The target was a metallophosphoesterase family protein from Burkholderia cenocepacia.

Target sequence: MRYAVFSDAHGRLRHIDAVLNEADRLGVAGVISIGDLIDVKLSKTFQSRIRLPVAEVADHVSEVANLTAHCVRIRGNQEERFLRVARVDELTTSEAMLFLGPFEFNLPGYRFAHGHQFNWCHINECLRYPEVGMNVETLFHGHRHRRQILRRPRCARASDRYEEVDIVLNRPIELLSSEQTLVDVGPLFVDGVWVLFDAEAGTVTYLRSDSPS

Starting minibinder sequence: DDYIRDILKLLLRVLKEMLEAVRDSDNPELKEFLEEAIEILEKALERMDDDDDDDDDDRYEELIEQVMDFLEAAQNYHPIDYKDYLKTIRRSRN

Co-folded model of the target and the binder:
């Protein structure tokens, strides 16, 4: 069973379409969006006494909802913020399903979550990661907008350091059951990079799919 | 101003439309889940309208999460244990 996994599309329709077309060509068993499918246009400091029309809050809501109707859609911080600021009664049911996704999705040995719900460890500007319990084998996440794979032995202490794994596009990386692995899928909206996850082989491969013109 | 109320209203609308869409299907467990979830959400909204604010926030959030998990499973054709969802939702009723 293989899965297409992408994160942080932020409303970039052409990048979403390119992932879905390639996922279809590869015959994946499912497509998983790790959240932030839409982009709230309002600044983080914006406050309003009333809710705003959908069109003022985000672009392409209907189109993103339609394109991703058959994806697993994990809720990111952008979806949560949309629910707080938009006139949600304007949404059709199809559009509403875009925002009513779960906080996480799970397969045996594999956890998928956006990441905004975790505490984050900040070692330096380049080494930042979510804190999870040692019982988690593999976490797929996004949120930080940076491709990164970190791993450490499952017998390690929570204070032990992670080793960063070099990512090369199109080269499979093994997910070992003896290790805890954090897979930052990275931001789809930046360069169209996503992850092919092979659950049977226990591998992840970063792929780039260009949008058709 | 009431984030939880707005989410409950949205969920209620989605569940009612789903129940209408499956009215003619031969899946009594799905219909039972939808009917009971709708009733629980309607009662939750009534309690919020009675200005009994904030004493059940954790339960409302748990109810919302359980219904959202159900919607994801139903949409993606995962195996659905309706009895397990019903037990969880019934516990959130109080």
């Amino acid at each position: 069973m293989r899965y297409a996994v992408f994160s942080d599309a932020h409303g970039r329709l052409r990048h979403i379409d390119a992932v879905l077309n390639e996922a279809d060509r590869l015959g994946v068993a499912g497509v998983i969006s790790i959240g932030d499918l839409i982009d709230v246009k309002l600044s983080k400091t914006f406050q309003s006494r009333i809710r705003l029309p959908v069109a003022e809050v985000a672009d392409h809501v209907s189109e993103v909802a339609n394109l991703t109707a058959h994806c697993v859609r994990i809720r990111g911080n952008q979806e949560e913020r949309f629910l707080r600021v938009a006139r949600v009664d304007e949404l059709t049911t199809s559009e509403a399903m875009l925002f009513l996704g779960p906080f996480e999705f799970n397969l045996p040995g594999y956890r998928f979550a956006h990441g905004h719900q975790f505490n984050w460890c900040h070692i330096n500007e380049c080494l930042r990661y979510p804190e999870v319990g040692m019982n988690v084998e593999t976490l797929f996440h996004g949120h930080r907008h940076r491709r990164q794979i970190l791993r450490r032995p499952r017998c390690a202490r929570a204070s032990d350091r992670y080793e960063e794994v070099d990512i090369v596009l199109n080269r499979p990386i093994e997910l070992l059951s003896s290790e805890q692995t954090l897979v930052d899928v990275g931001p789809l909206f930046v360069d169209g990079v996503w992850v092919l996850f092979d659950a049977e082989a226990g591998t992840v491969t970063y792929l780039r799919s260009d949008s058709p013109s | 101003d009431d984030y939880i109320r707005d989410i409950l209203k949205l969920l209620l609308r989605v569940l009612k439309e789903m129940l209408e869409a499956v009215r003619d299907s031969d899946n009594p467990e799905l219909k039972e889940f939808l009917e009971e979830a709708i009733e629980i959400l309607e009662k939750a909204l009534e309690r919020m309208d009675d200005d009994d604010d904030d004493d059940d926030d954790d339960r409302y959030e748990e109810l919302i999460e359980q219904v959202m998990d159900f919607l994801e499973a139903a949409q993606n054709y995962h195996p659905i244990d309706y009895k397990d969802y019903l037990k969880t939702i019934r516990r959130s009723r109080n």

Nothing here was measured: every structure and every effect on binding is a prediction.

The first design was E17Q + E72R. In the starting binder, Glu17 hydrogen-bonded to the target's Thr93, and Glu72 lay against the target's Val72, Pro102 and Phe105. The predicted binding call was a loss, and the parent was kept. The variant found no reliable placement on the target. Arginine may have been repelled by the target's nearby Arg73, but the blame could not be divided between the edits.

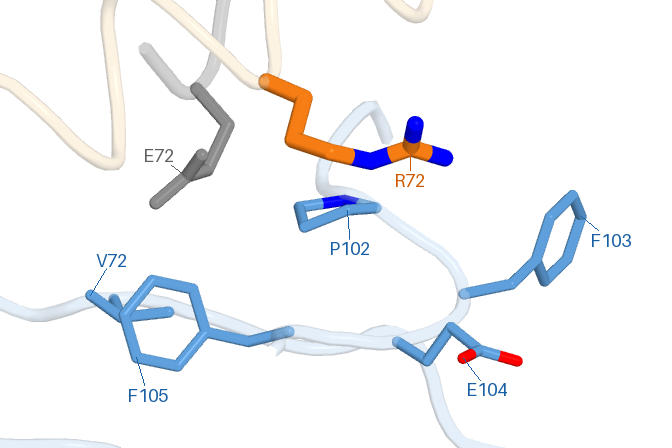
E72R beside the target's Val72 and Pro102 to Phe105, with the old side chain gray, the new one orange and target residues blue. Dashes in these pictures mark polar contacts in a single prediction; some don't hold up in repeat predictions, and the text doesn't count them.

D69Q changed a helix 3 aspartate that only grazed the target's Pro102. With D69Q in place, predicted binding was stronger, and this design became the parent. Gln69 rested on Pro102, while the binder's Glu65 gained contacts with that proline and the target's Phe103 backbone, and the binder's Met68 reached the target's Gly101. A longer, neutral side chain probably let the helix settle against this loop, which also carries the acidic Glu104.

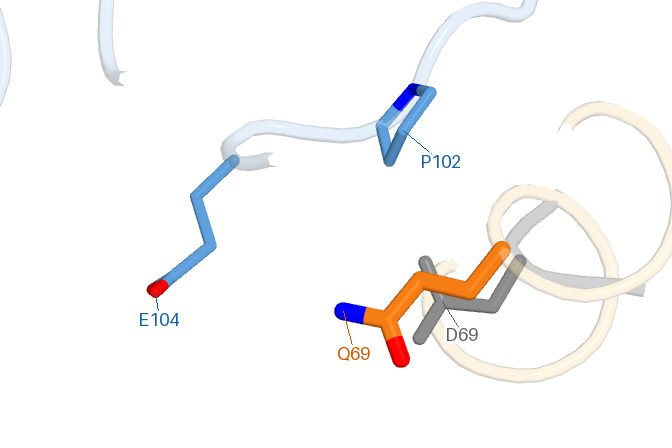
D69Q with the target's Pro102 and Glu104.

Next came L10F + E72N + N76K. Leu10 had touched the target's Ala96 and Leu100, Glu72 the patch around Pro102, and Asn76 the target's Val72 and Cys71 backbone. Predicted binding suffered badly, and the edits were dropped. Phe10 additionally reached the target's Val88 and Leu91, and Asn72 bonded to the Leu100 backbone, but Lys76 held nothing steadily. The binder's Arg13, Glu65 and Met68 also lost contacts. New local contacts may have come at the expense of the overall fit.

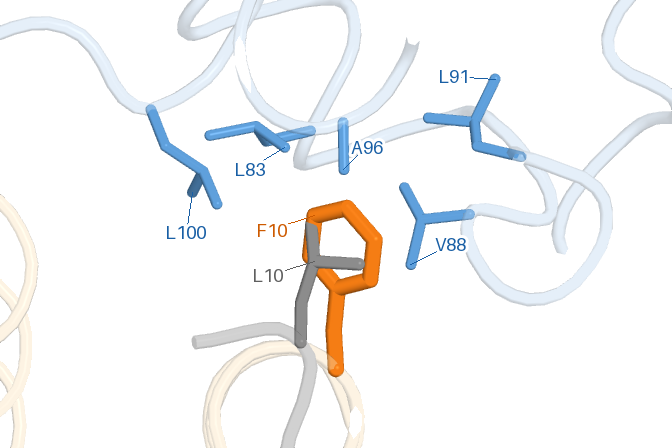
L10F among the target's Leu83, Val88, Leu91, Ala96 and Leu100.

D6E + R13E + N76S altered three polar contacts: Asp6 formed a salt bridge with the target's Arg51, Arg13 bonded to the backbone of the target's Asp89 and Leu91, and Asn76 lay by Cys71 and Val72. The computed call was a large loss, so the parent stood. No dependable bound arrangement emerged. R13E was a plausible culprit, though never tested alone, because glutamate cannot donate hydrogen bonds to backbone carbonyls as arginine does.

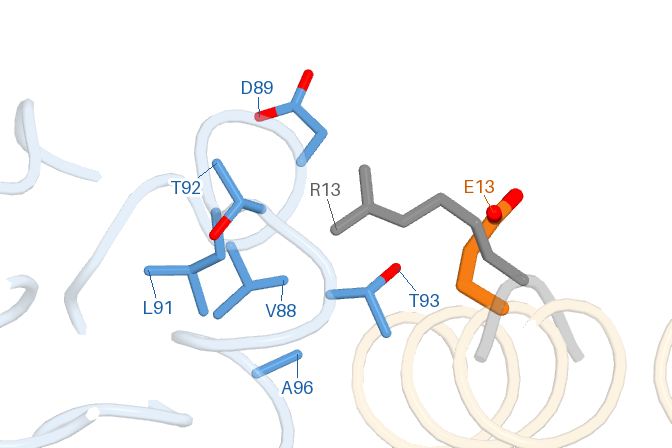
R13E laid onto the parent's pose, near the target's Val88, Asp89, Leu91, Thr92, Thr93 and Ala96.

V14I enlarged a helix 1 valine that sat against the target's Thr93. With isoleucine there, modelled binding was weaker, and valine stayed. Ile14 still touched Thr93, but the binder's Glu65 and Met68 lost the contacts they had gained with D69Q. Even one added carbon may have shifted the binder enough to loosen helix 3.

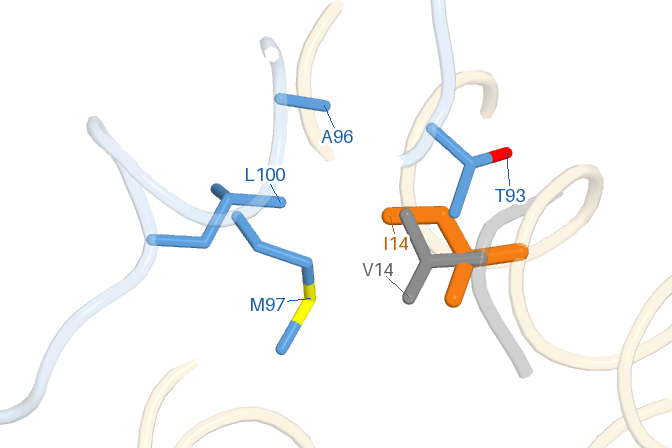
V14I with the target's Thr93, Ala96, Met97 and Leu100.

D6I + E17D replaced the aspartate paired with the target's Arg51 and shortened the glutamate bonded to the target's Thr93. Predicted binding improved, and both edits were carried forward. Ile6 packed against Arg51, and Asp17 kept the hydrogen bond. The salt bridge was therefore dispensable in this combination, perhaps because arginine's long stem also offers a surface for nonpolar packing. Neither edit could be credited alone.

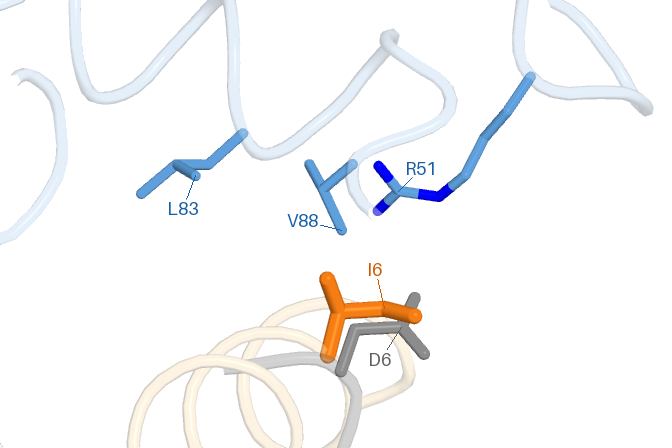
D6I with the target's Arg51, Leu83 and Val88.

L10K swapped the leucine lying on the target's Ala96 and Leu100 for lysine. The predicted call was a heavy loss, and the edit was discarded. The binder could no longer be placed with confidence. Burying a charge against nonpolar side chains costs it its surrounding water with little in return, which likely explained the result.

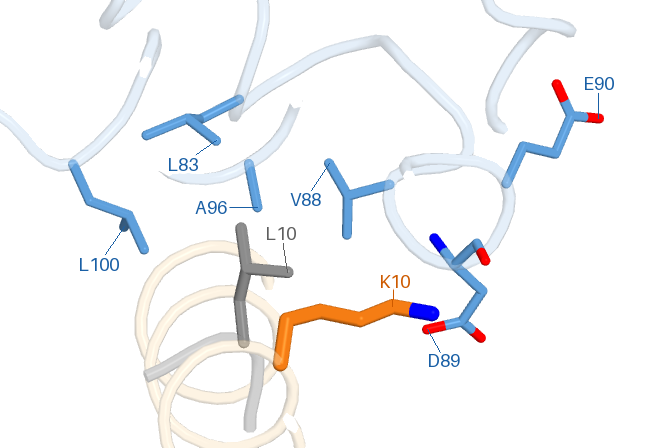
L10K laid onto the parent's pose, near the target's Leu83, Val88, Asp89, Glu90, Ala96 and Leu100.

E72Q neutralized the glutamate that met the target's Val72, Pro102 and Phe105. With this edit, computed binding was stronger than the parent's, and it was adopted. Gln72 stayed on Val72 and Pro102, left Phe105, and bonded to the target's Arg73 backbone. An amide can donate a hydrogen bond where a carboxylate cannot. That apparently outweighed the loss of the binder's Val14 contact with Leu100 and its Asn76 bond to Cys71.

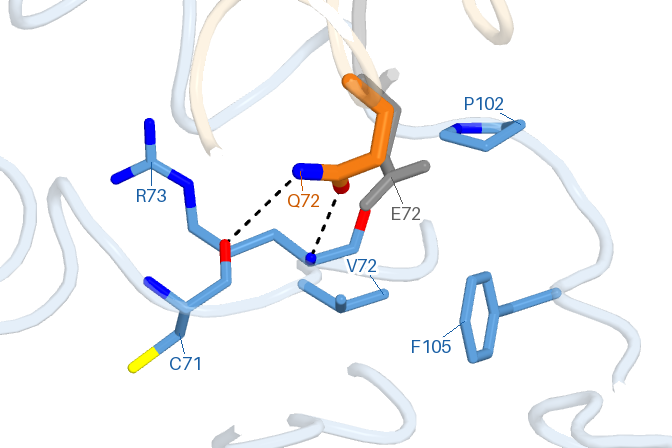
E72Q with the target's Cys71, Val72, Arg73, Pro102 and Phe105.

Q72F put an aromatic ring in place of that glutamine, which touched Val72, Pro102 and the Arg73 backbone. Predicted binding suffered, and glutamine was retained. Phe72 reached the target's Phe105 but could not make the hydrogen bond. The binder's Met68 also came off the target's Gly101 and Pro102, and Ile6 came off Val88. The site seemed to value a polar partner above extra bulk.

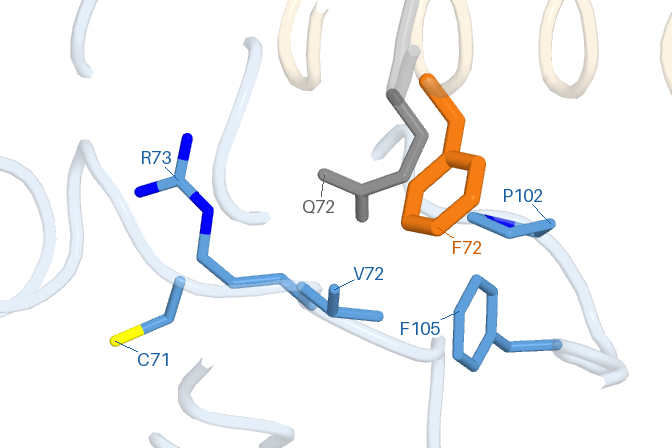
Q72F with the target's Cys71, Val72, Arg73, Pro102 and Phe105.

N27E changed a binder loop residue with no lasting target contact. The predicted call was essentially no change, and the parent remained. Glu27 made no stable contact either, so its charge presumably faced solvent.

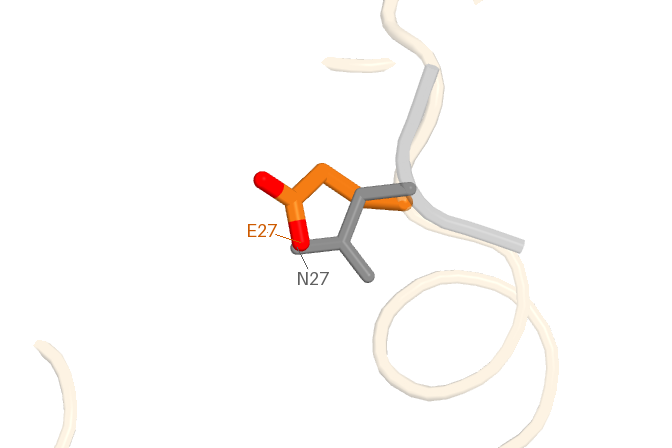
N27E, with no target residue close enough to draw.

In D26G + Q75A + R93M, the binder's Asp26 and Arg93 were loop residues clear of the target, whereas Gln75 bonded to the target's Arg73 and Ala69 backbone. With these edits, modelled binding was about the same, and none was kept. Ala75 only brushed the target's His70 and Met97, and the new loop residues made no steady contacts. The binder's Asn76 gained a bond to the His70 backbone, possibly offsetting those lost.

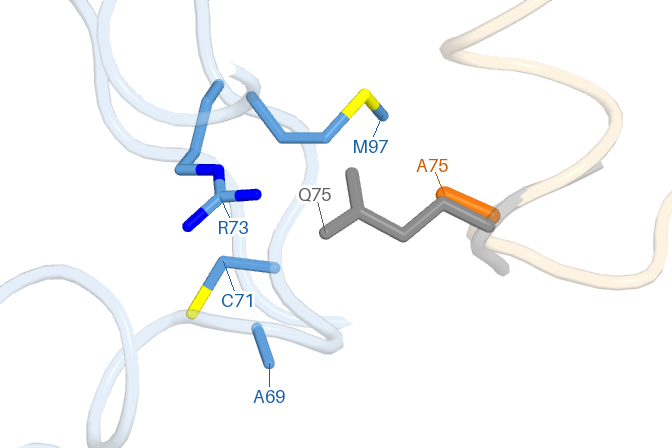
Q75A, from the three-edit design, with the target's Ala69, Cys71, Arg73 and Met97.

Q75A was then made alone, removing the same glutamine that bonded to Ala69 and Arg73. Predicted binding was about unaffected, and the parent stood. Ala75 again just skimmed His70 and Met97, this time without the new Asn76 bond. Gln75's hydrogen bonds therefore seemed worth little, as often happens when water can replace them.

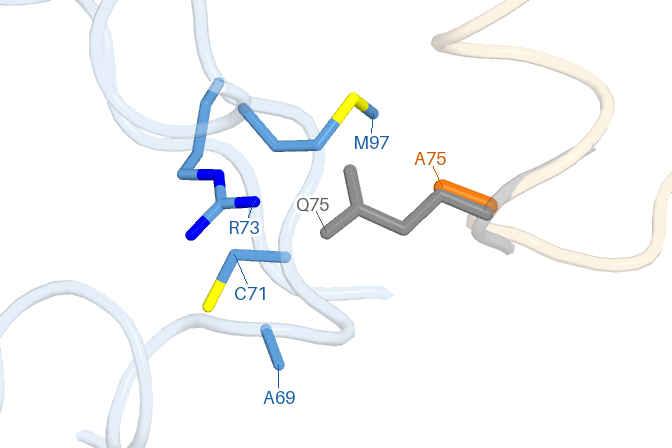
Q75A alone, with the target's Ala69, Cys71, Arg73 and Met97.

N76T edited an asparagine that now only lightly touched the target's His70, Cys71 and Val72. The computed call was no real change, so asparagine stayed. Thr76 leaned on Val72, and the binder's Tyr77 met His70. These contacts at the end of helix 3 were probably too peripheral to matter.

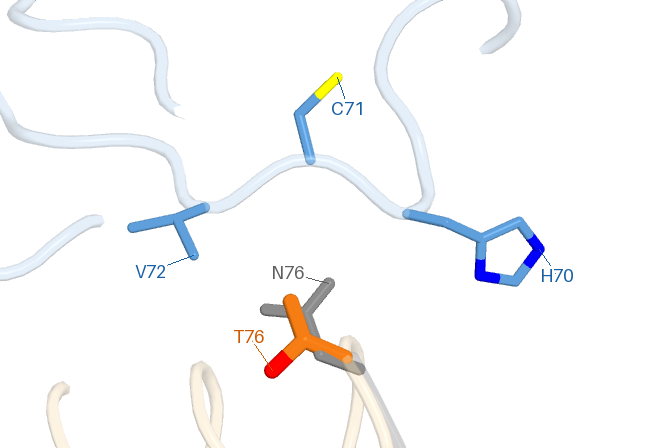
N76T with the target's His70, Cys71 and Val72.

Q72N + A74Y shortened the glutamine at the target's Val72, Pro102 and Arg73 and enlarged an alanine with no stable target contact. With the pair in place, predicted binding roughly matched the parent's, and it was not adopted. Asn72 preserved the glutamine's contacts, Tyr74 stayed off the target, and the binder's Tyr3 gained the target's Glu80. Either amide seemed to serve at position 72, suggesting that E72N alone had not caused the earlier loss with L10F and N76K.

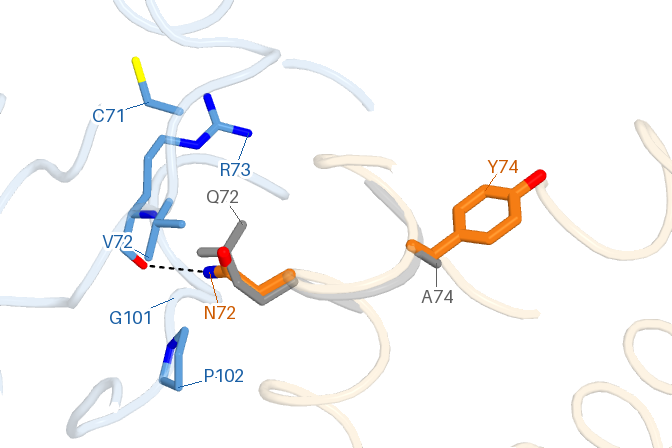
Q72N + A74Y with the target's Cys71, Val72, Arg73, Gly101 and Pro102.

D26G + A74Y + I89M changed binder residues in a loop, helix 3 and helix 4, none of which steadily touched the target. Predicted binding improved, and this design became the parent. The new side chains also stayed clear, and the contacts did not explain the gain: Tyr3 reached the target's Glu80, but it had also done so in the previous design without benefit. An effect on the binder's own fold was possible, though no edit was isolated.

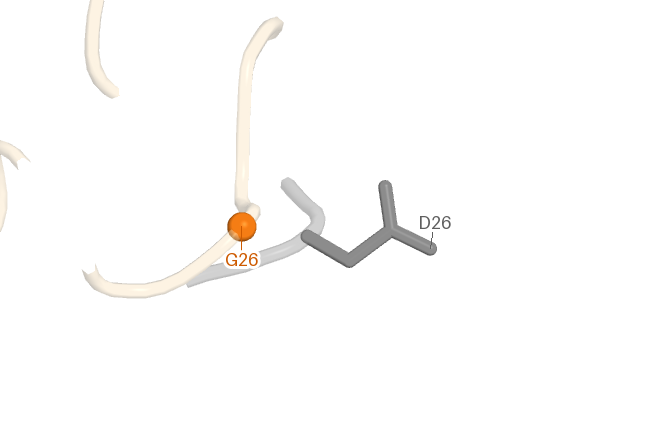
D26G, with no target residue close enough to draw.

That design was the best overall. It carried D6I + E17D + D26G + D69Q + E72Q + A74Y + I89M, had a confidently modelled interface, and was predicted to bind far better than the start.

Final sequence: DDYIRIILKLLLRVLKDMLEAVRDSGNPELKEFLEEAIEILEKALERMDDDDDDDDDDRYEELIEQVMQFLQAYQNYHPIDYKDYLKTMRRSRN

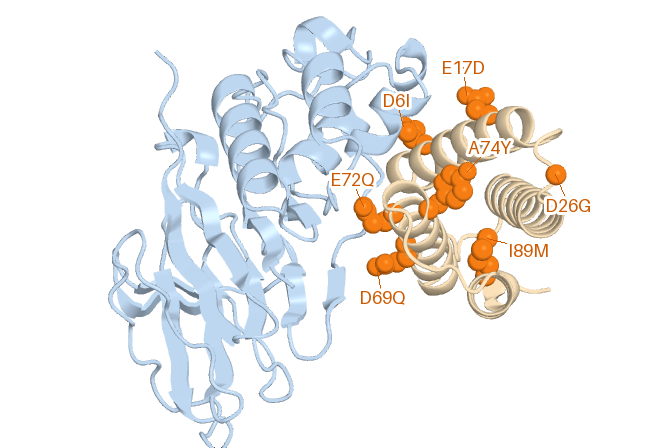
The final complex, with the target pale blue, the binder pale orange and the side chains that differ from the start as orange spheres.

The predictions favored a nonpolar center with well-placed polar groups around it. On binder helix 1, Leu10 and Leu11 covered the target's Leu100, Tyr3 and Ile7 met Leu83, and Val14 fitted against Thr93 and Met97. Arg13 bonded to the target's Asp89 and Leu91 backbone, and the favored pairing of Ile6 with Asp17 engaged Arg51 and Thr93. On helix 3, Met68 and Leu71 supplied nonpolar packing on the target's Leu100 to Pro102 and Met97, while Glu65 paired with Arg75. The clearest preferences were for neutral amides: glutamine at binder position 69 against Pro102, and glutamine or possibly asparagine at 72, bonded to the Arg73 backbone. Position 75 tolerated alanine, and 76 tolerated threonine.

The predictions argued against lysine at binder position 10, extra bulk at 14 and phenylalanine at 72. Charge reversals at 13 and 72, phenylalanine at 10 and lysine at 76 also warranted caution, though each appeared only alongside other edits.